The target is an HTH tetR-type domain-containing protein from Bacteroidota.

Target sequence: MDQKKLELLERASAVFMKYGLKSVTMDDLCREIGVSKKTIYKYFEDKNDLIATIIQFKIEVDKQACDMCTQGADNAIESLINISKFVIEQLKNVNPAVFRDLHKHYPAAAKLMNDHKWEFVLANIRENIVRGMSENLYRKTLNPDIISRYYVSGMDAIMDGQVYPYPEFKTDEVLTEILRFHIRGLANDNGITYLKEHFNREINE

Starting nanobody, numbered sequentially along the chain: QVQLVESGGGLVQAGGSLRLSCAASGFKGIPFAMAWYRQAPGKEREWVAAIYLGDSSIKYADSVKGRFTISRDNAKNTVYLQMNSLKPEDTAVYYCYVINHFVYWGQGTQVTVSA

Modelled complex:
Amino acid sequence: MDQKKLELLERASAVFMKYGLKSVTMDDLCREIGVSKKTIYKYFEDKNDLIATIIQFKIEVDKQACDMCTQGADNAIESLINISKFVIEQLKNVNPAVFRDLHKHYPAAAKLMNDHKWEFVLANIRENIVRGMSENLYRKTLNPDIISRYYVSGMDAIMDGQVYPYPEFKTDEVLTEILRFHIRGLANDNGITYLKEHFNREINE
Amino acid sequence: QVQLVESGGGLVQAGGSLRLSCAASGFKGIPFAMAWYRQAPGKEREWVAAIYLGDSSIKYADSVKGRFTISRDNAKNTVYLQMNSLKPEDTAVYYCYVINHFVYWGQGTQVTVSA
């Protein structure tokens, strides 16, 4: 990746995540990050291209975080908690309008995000459930295909914006509740013991 | 502008030690994690060690547990990999990795362990 292009993506992403996608024109963006329109159009065809490129990079970051957290985890619970901490941190202080704007006004970028959720994320959650069952941390009677879809659909409902309207519900708080519910529903006695010893300590520290 | 600069690679005999450094600059705030990856010739890049900056937890790949130590110096914004009891199979290009809202890779530093 061109180093200048990456810099522009980072700065543009920060502006869009703070203010929403629709509300920020290319003129506003250029003014906010201190670059000319000539500079930004050297790397991006239009606003749609810029937003789709930002979403593609966020997806790649999510995949790499998932791989790192899974490879470094001692077990399925630790993997899931570490990935979830990453996701919660990424969404911290993201303007909720971003999700509404994406679905309403940027269908190409929205499709990229939706495919990521229902392909990569779904597979990852399913694999986590299977791993936890094999490690005797999750209940053996689970159906990984059903539970993984239940979890992803719950995450998808957060992005809907109608089920958990902001500011009554904050995205990171909703994600945390869904995670806690999910893990407690998966875990057997061994898993609950592990969760109480490690999850509570990480919350309090 | 974010930059990662690795150093400390080189040639060492089996059983020896090396200390890799990764100096990071240009970050706003504290990253989610800093890590080391490596890539041996003809192989895929593999994770070696990570430090999660929120709770300072540290994790290692099984192949390096007990031999490698990851650490950081927040004052210098630097991550280290102390590699002890090196084996020929540790020969690889070692990459510094930082993940925040985006992913950043260093240029890599060669580590060669002779029999």
């Amino acid at each position: 990746m061109d180093q200048k292009k990456l810099e522009l993506l980072e700065r543009a992403s920060a502006v869009f995540m703070k203010y929403g996608l629709k509300s920020v024109t290319m003129d506003d963006l250029c003014r906010e990050i201190g670059v000319s329109k000539k500079t930004i159009y050297k790397y991006f065809e239009d606003k749609n291209d810029l937003i789709a490129t930002i979403i593609q990079f966020k997806i790649e970051v999510d995949k790499q975080a998932c791989d790192m957290c899974t490879q470094g985890a001692d077990n399925a619970i630790e993997s899931l908690i570490n990935i979830s901490k990453f996701v919660i941190e990424q969404l911290k202080n993201v303007n909720p309008a971003v999700f509404r704007d994406l679905h309403k006004h940027y269908p190409a970028a929205a499709k990229l995000m939706n495919d990521h959720k229902w392909e990569f994320v779904l597979a990852n959650i399913r694999e986590n459930i299977v791993r936890g069952m094999s490690e005797n941390l999750y209940r053996k009677t689970l159906n990984p295909d059903i539970i993984s879809r239940y979890y992803v659909s719950g995450m998808d409902a957060i992005m809907d914006g109608q089920v958990y309207p902001y500011p009554e519900f904050k995205t990171d708080e909703v994600l945390t509740e869904i995670l806690r519910f999910h893990i407690r529903g998966l875990a057997n006695d061994n898993g609950i013991t592990y969760l109480k010893e490690h999850f509570n300590r990480e919350i309090n520290e | 502008q974010v930059q990662l600069v690795e150093s400390g690679g080189g040639l060492v005999q089996a059983g020896g030690s090396l200390r890799l450094s990764c100096a990071a600059s240009g970050f706003k705030g504290i990253p989610f994690a800093m890590a080391w990856y490596r890539q041996a010739p003809g192989k895929e890049r593999e994770w070696v060690a990570a430090i999660y900056l929120g709770d300072s937890s540290i994790k290692y790949a099984d192949s390096v547990k007990g031999r490698f130590t990851i650490s950081r110096d927040n004052a210098k914004n630097t991550v280290y990999l102390q590699m002890n009891s090196l084996k020929p199979e540790d020969t690889a290009v070692y990459y510094c990795y930082v993940i925040n809202h985006f992913v950043y890779w260093g240029q890599g530093t060669q580590v060669t362990v002779s029999a």

Every structure here is computed, and every verdict on binding is a prediction from a modeled interface, not a measurement.

## Glutamine at 104

We begin in the binder's CDR3, with glutamine in place of Tyr104, which lies against the target's Glu10 and hydrogen-bonds to it. This mutant is expected to reduce affinity sharply, and the model cannot place it reliably on the target. Glutamine can still make hydrogen bonds, so the loss that matters is probably the broad aromatic ring. We keep the starting design as our parent sequence, the best so far.

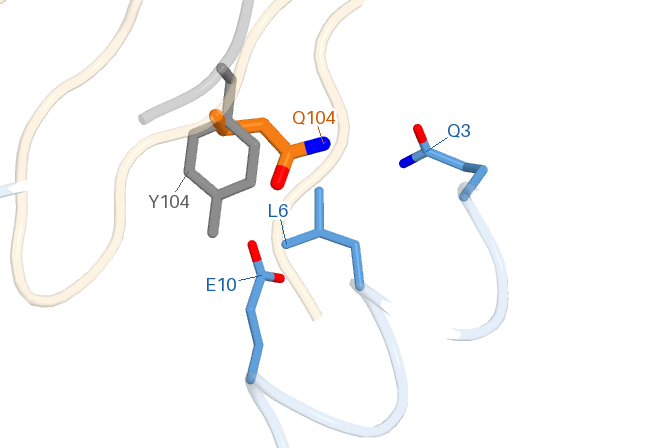
Glutamine in place of Tyr104 near target Leu6 and Glu10, with the old side chain gray, the new one orange and target residues blue. Each close-up shows one of several predicted models, with close polar atoms joined by dashes; some don't hold up in repeat predictions, and the text doesn't count them.

## Leucine at 101

Also in CDR3, we try leucine in place of His101, which touches and hydrogen-bonds to the target's Gln90. Predicted affinity is essentially unchanged, so the parent stays. Leucine rests against target Glu10 instead, and the binder's N-terminus picks up contacts while its Asn100 lets go of Gln90. The histidine's hydrogen bond appears replaceable.

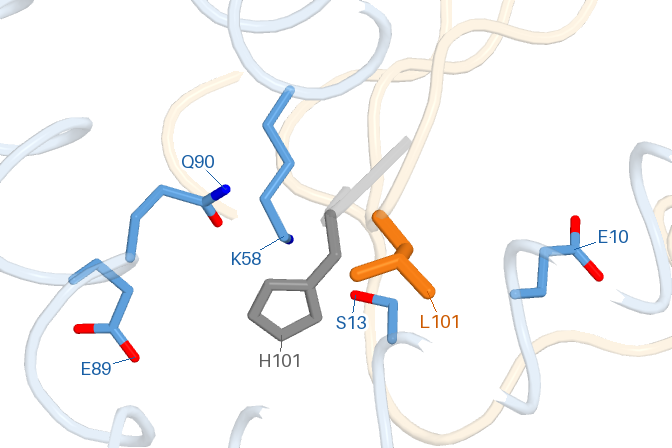
Leucine in place of His101, with target Glu10, Lys58 and Gln90.

## Tryptophan at 104

Now take tryptophan in place of Tyr104, the partner of target Glu10. The swap is expected to leave affinity about where it was, and we don't adopt it. Tryptophan loses the hydrogen bond but still covers Glu10 and reaches target Leu6. Set beside glutamine, this suggests that a large ring counts for more here than a polar tip.

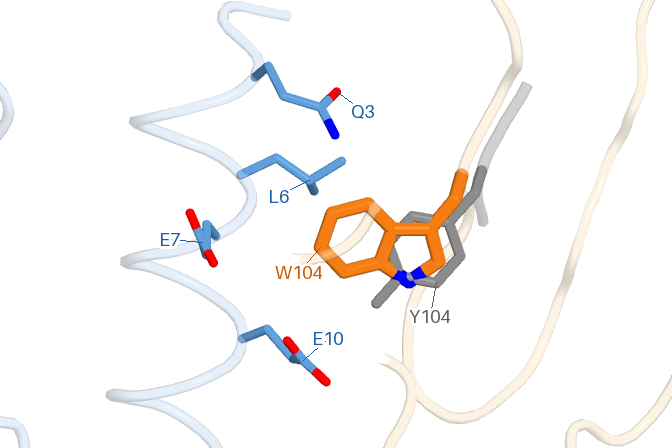
Tryptophan in place of Tyr104, beside target Leu6, Glu7 and Glu10.

## Positions 52, 59 and 99

This mutant has phenylalanine in place of Tyr52 and tyrosine in place of Lys59, both in CDR2, plus arginine in place of Ile99 in CDR3. On the target, Tyr52 touches Met68, Lys59 forms salt bridges with Asp74 and Glu78, and Ile99 nestles among Val61, Ala65, Met68 and Phe86.

We expect a large loss of affinity and discard the mutant. No dependable binding mode emerges. Removing salt bridges and pushing a charge into a hydrophobic patch could each be costly, but we cannot separate their effects.

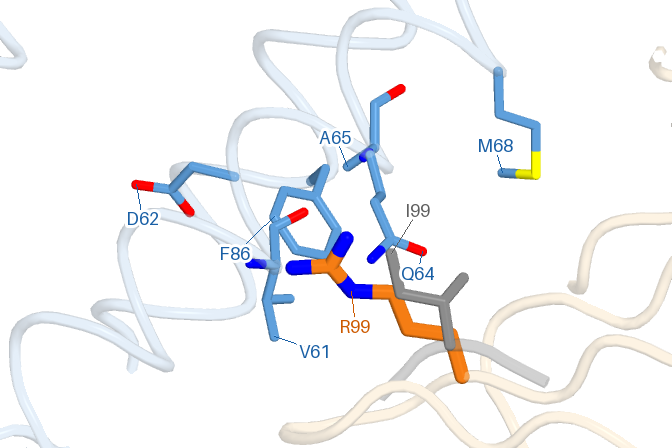
Arginine in place of Ile99, laid onto the parent's pose near target Val61, Ala65, Met68 and Phe86.

## Tryptophan at 102

Next comes tryptophan in place of Phe102, a CDR3 residue lying across the target's Leu6, Leu9, Glu10, Ser13 and Phe57. No real change in affinity is predicted, and the parent stands. The bigger ring covers much the same surface, trading Leu6 for Lys58, so there seems to be room for bulk but little reward for it.

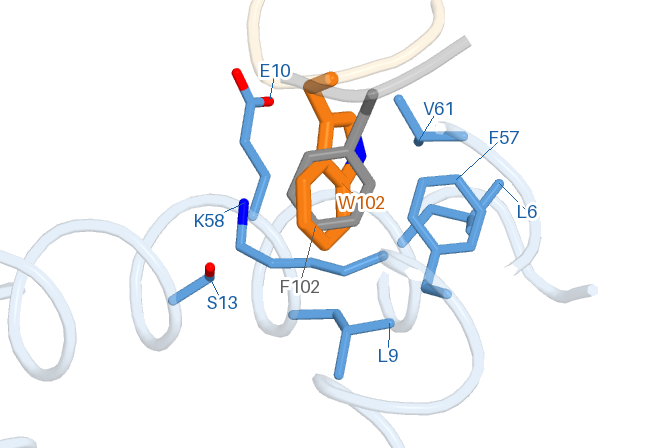
Tryptophan in place of Phe102, with target Glu10, Ser13, Phe57 and Lys58.

## Methionine at 102

What about methionine in place of Phe102, on that same patch around target Glu10 and Phe57? Expected affinity holds steady, and we keep the parent. Methionine retains target Leu6, Glu10 and Phe57 but gives up Leu9 and Ser13. Apparently this position does not need a ring.

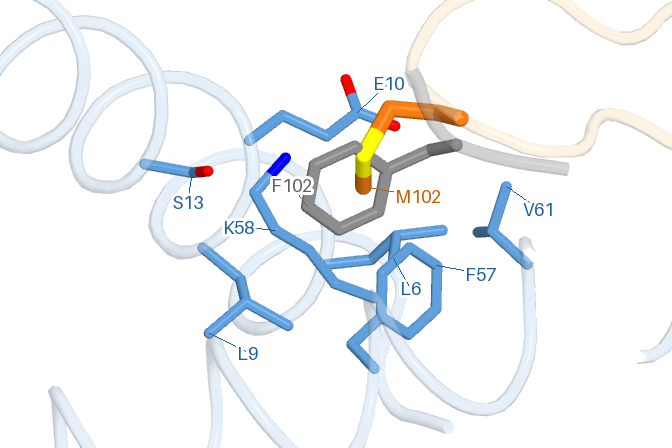
Methionine in place of Phe102, with target Leu6, Glu10 and Phe57.

## Positions 32, 99 and 103

Here we have leucine in place of Phe32 in CDR1, with valine in place of Ile99 and tyrosine in place of Val103 in CDR3. Phe32 sits among the target's Met68, Cys69, Lys85 and Phe86. Ile99 shares Met68 and Phe86, and Val103 meets target Val61 and Gln64.

Together the swaps are expected to reduce affinity greatly, and we drop them. The modeled complex is too uncertain to read. Shrinking some side chains while enlarging another may spoil the fit, though no single swap can be blamed.

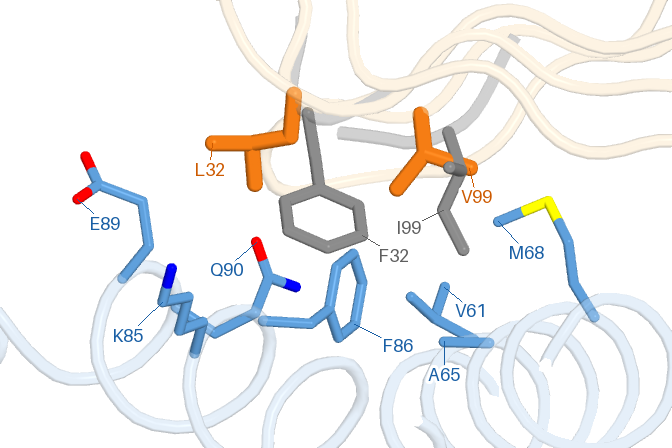
Leucine in place of Phe32 and valine in place of Ile99, near target Met68, Lys85 and Phe86.

## Methionine at 32

Consider methionine in place of Phe32 alone, at the site lined by target Met68, Cys69, Lys85 and Phe86. Predicted affinity falls, so the parent remains. Methionine keeps Phe86 and finds target Glu89, but loses the rest. Being hydrophobic seems insufficient: a flexible chain probably fills this space less well than a flat ring.

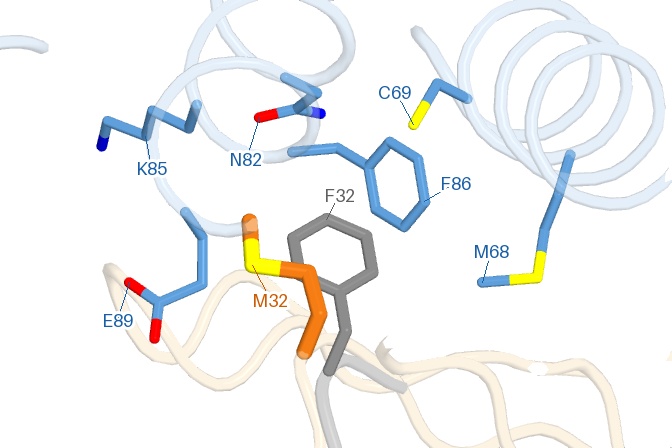
Methionine in place of Phe32, with target Met68, Cys69, Phe86 and Glu89.

## Tyrosine at 32

Tyrosine in place of Phe32 adds just a hydroxyl to the ring in that same site. The expected result is a steep drop in affinity, and the swap is set aside. Tyrosine hydrogen-bonds to the backbone of target Asn82 and keeps Phe86, but loses Met68, Cys69 and Lys85. Accommodating the polar group likely pulls the ring out of its seat.

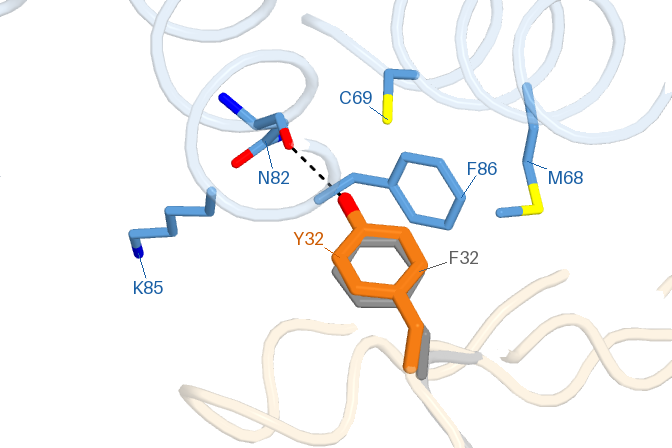
Tyrosine in place of Phe32, with target Cys69, Asn82 and Phe86.

## Positions 53, 101 and 102

This mutant combines valine in place of Leu53, glutamine in place of His101 and tryptophan in place of Phe102. Leu53, in CDR2, has no lasting contact with the target; His101 bonds to target Gln90, and Phe102 covers the patch around Phe57.

The combination is expected to enhance affinity, and it becomes the parent sequence. Gln101 hydrogen-bonds to target Lys58 through both backbone and side chain, and Trp102 also touches that lysine. Val53 stays off the interface, while binder Tyr104 loses its bond to Glu10. Tryptophan alone was neutral, so the other swaps probably contribute, perhaps in concert with it.

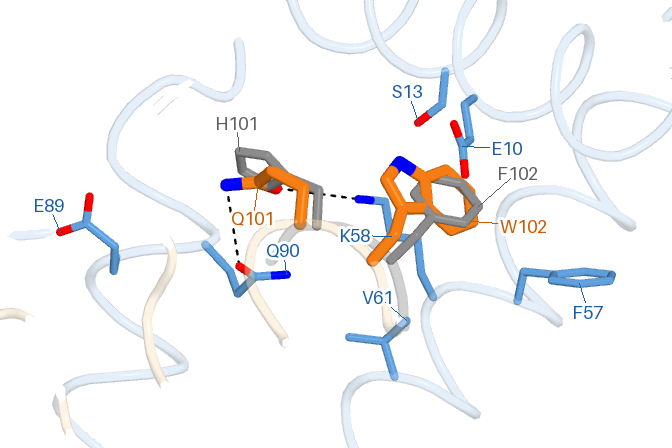
Glutamine in place of His101 and tryptophan in place of Phe102, with target Phe57, Lys58 and Gln90.

## Glycine at 33

In CDR1 of the new parent, we put glycine in place of Ala33, whose methyl group touches target Met68. This is expected to reduce affinity, and we keep alanine. Glycine hardly reaches Met68, the binder shifts, and its Phe32 loses target Met68 and Lys85. Despite new hydrogen bonds elsewhere, the methyl seems needed to steady the fit.

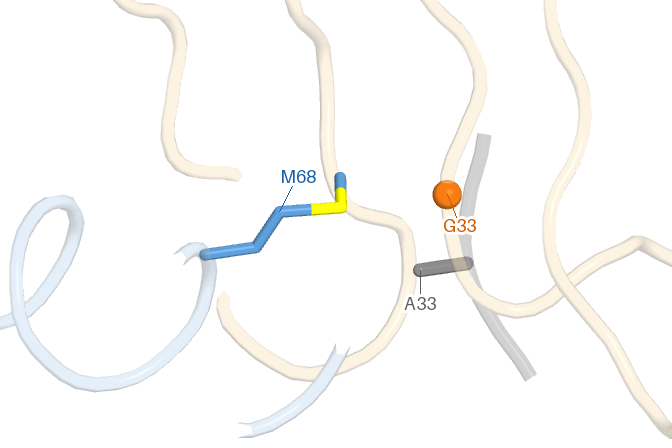
Glycine in place of Ala33, beside target Met68.

## Serine at 35

Nearby, we try serine in place of Ala35, which only grazes target Met68. Affinity is predicted to fall a long way, so the parent is unchanged. Serine is just as marginal a contact, and its own interactions don't explain the result. The effect may be indirect: although hydrogen bonds appear elsewhere, binder Phe32 loses target Met68 and Lys85, and binder Asp55 loses its salt bridge to Lys85.

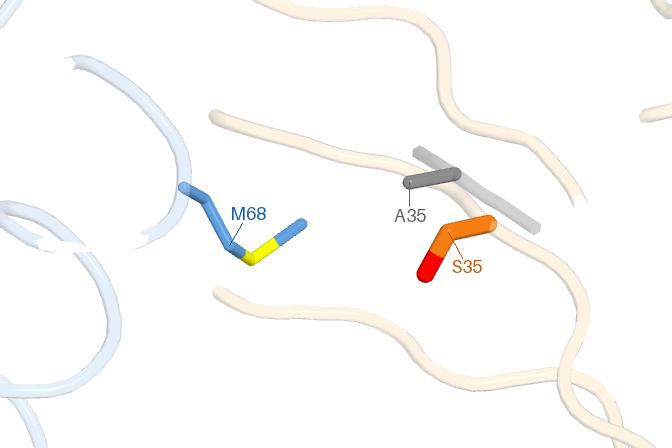
Serine in place of Ala35, beside target Met68.

## Phenylalanine at 52

Now we isolate phenylalanine in place of Tyr52, which in this parent touches target Met68 and Cys69. The prediction is much the same affinity, and tyrosine stays. Phenylalanine keeps both contacts, suggesting that the ring does the work at this stage. It also makes this swap a less likely culprit in the earlier mutant at 52, 59 and 99.

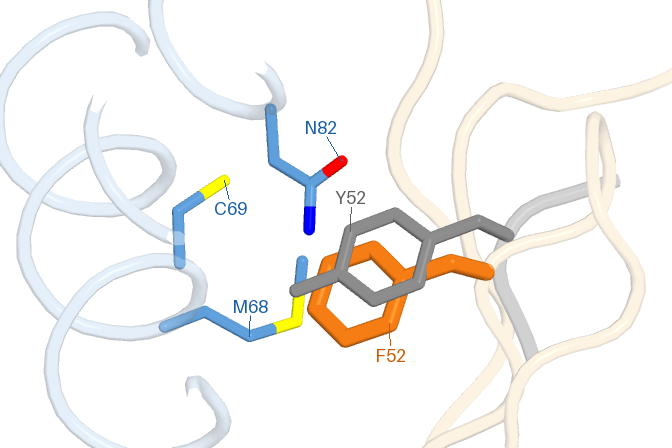
Phenylalanine in place of Tyr52, with target Met68, Cys69 and Asn82.

## Arginine at 57

Staying in CDR2, take arginine in place of Ser57, which makes no consistent contact with the target. We expect this to enhance affinity greatly, and the mutant becomes our parent sequence.

Arginine forms a salt bridge with target Glu78 and a hydrogen bond with Asn82. Its length and positive charge likely let it reach partners that serine cannot, outweighing the nearby positive charge of target Lys85. A few contacts elsewhere fade, but the binder's framework Tyr37 now engages target Asp67 and Met68, and its Tyr52 bonds to the backbone of Gly72.

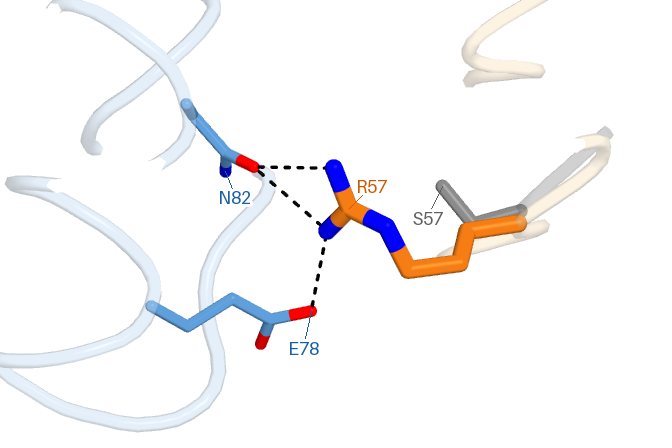
Arginine in place of Ser57, with target Glu78 and Asn82.

## Arginine at 97

At the base of CDR3, we try arginine in place of Tyr97, which leans on target Met68 and hydrogen-bonds to the backbone of Gln64. A large reduction in affinity is expected, and we retain tyrosine. Arginine still bonds to Gln64 but leaves Met68, and binder Tyr37 loses its hold on Asp67 and Met68. A charged chain is probably a poor substitute for a ring beside this methionine.

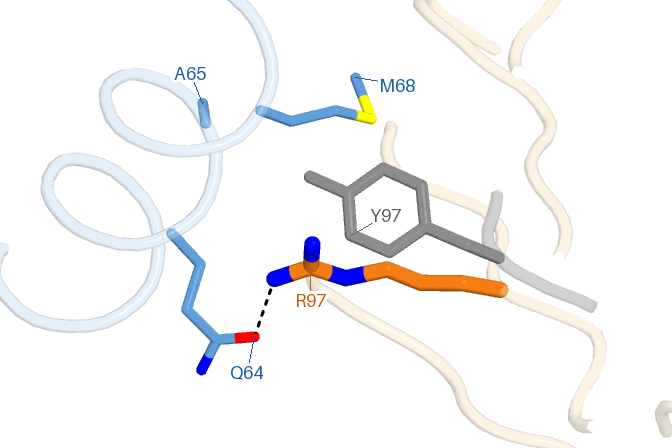
Arginine in place of Tyr97, with target Gln64, Ala65 and Met68.

## Asparagine at 102

Then there is asparagine in place of Trp102, which now spans target Glu10, Ser13, Phe57, Lys58 and Val61. Expected affinity scarcely moves, and the parent stays. Asparagine touches only Glu10 and Phe57, and binder Gln101 loses its backbone bond to Lys58. A new hydrogen bond from asparagine to Glu10 may compensate at this forgiving position.

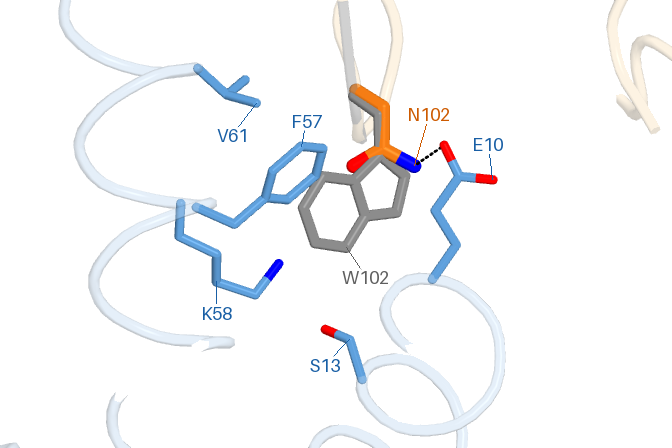
Asparagine in place of Trp102, with target Glu10, Phe57 and Lys58.

## Histidine at 32

We return to CDR1 with histidine in place of Phe32, which in this parent contacts target Cys69, Lys85 and Phe86. The swap is expected to reduce affinity severely, and we keep phenylalanine. Histidine holds only Phe86, while binder Tyr37 and Tyr52 both lose target Met68. As with tyrosine, a ring carrying polar atoms seems ill suited to this site.

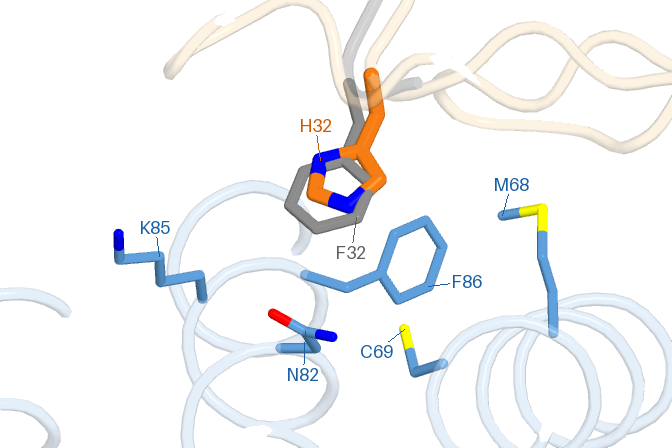
Histidine in place of Phe32, with target Met68, Cys69, Lys85 and Phe86.

## What this target wants

Our best design has valine in place of Leu53, arginine in place of Ser57, glutamine in place of His101 and tryptophan in place of Phe102. Its interface is modeled with confidence, and its predicted affinity is far above the starting design's.

Final sequence: QVQLVESGGGLVQAGGSLRLSCAASGFKGIPFAMAWYRQAPGKEREWVAAIYVGDSRIKYADSVKGRFTISRDNAKNTVYLQMNSLKPEDTAVYYCYVINQWVYWGQGTQVTVSA

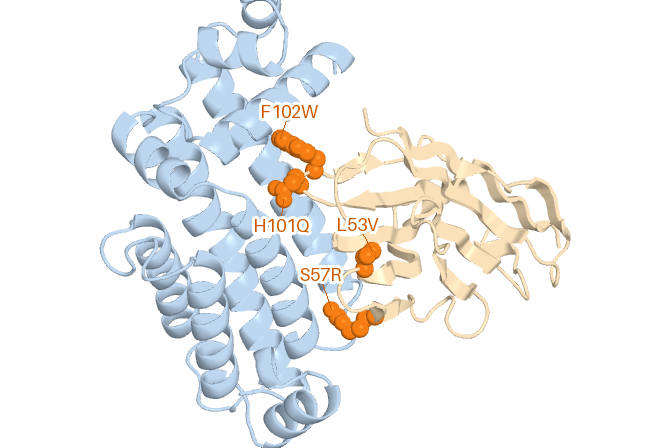
The final complex, with the target pale blue, the binder pale orange and the side chains that differ from the start as orange spheres.

The predictions favor a closely fitted, largely nonpolar center against the target's Met68, Cys69 and Phe86. On the binder, that means phenylalanine at 32, alanine at 33 and 35, tyrosine at 97 and an aromatic ring at 52. Ile99 belongs to this center too, though it was never changed alone.

Beside it, they favor charges that complement the target's. Binder Arg57, the only single swap to raise predicted affinity, pairs with Glu78. The final model also pairs binder Lys59 with Asp74 and Glu78, and binder Asp55 with Lys85, though neither was tested in isolation.

Further along CDR3, they favor a large aromatic at 104 against target Glu10. Positions 101 and 102 are more permissive, with glutamine and tryptophan part of a favorable combination.

What the predictions advise against is disturbing the center: a flexible or polar replacement at 32, glycine at 33, serine at 35 or arginine at 97. In those mutants, new hydrogen bonds do not make up for the lost fit.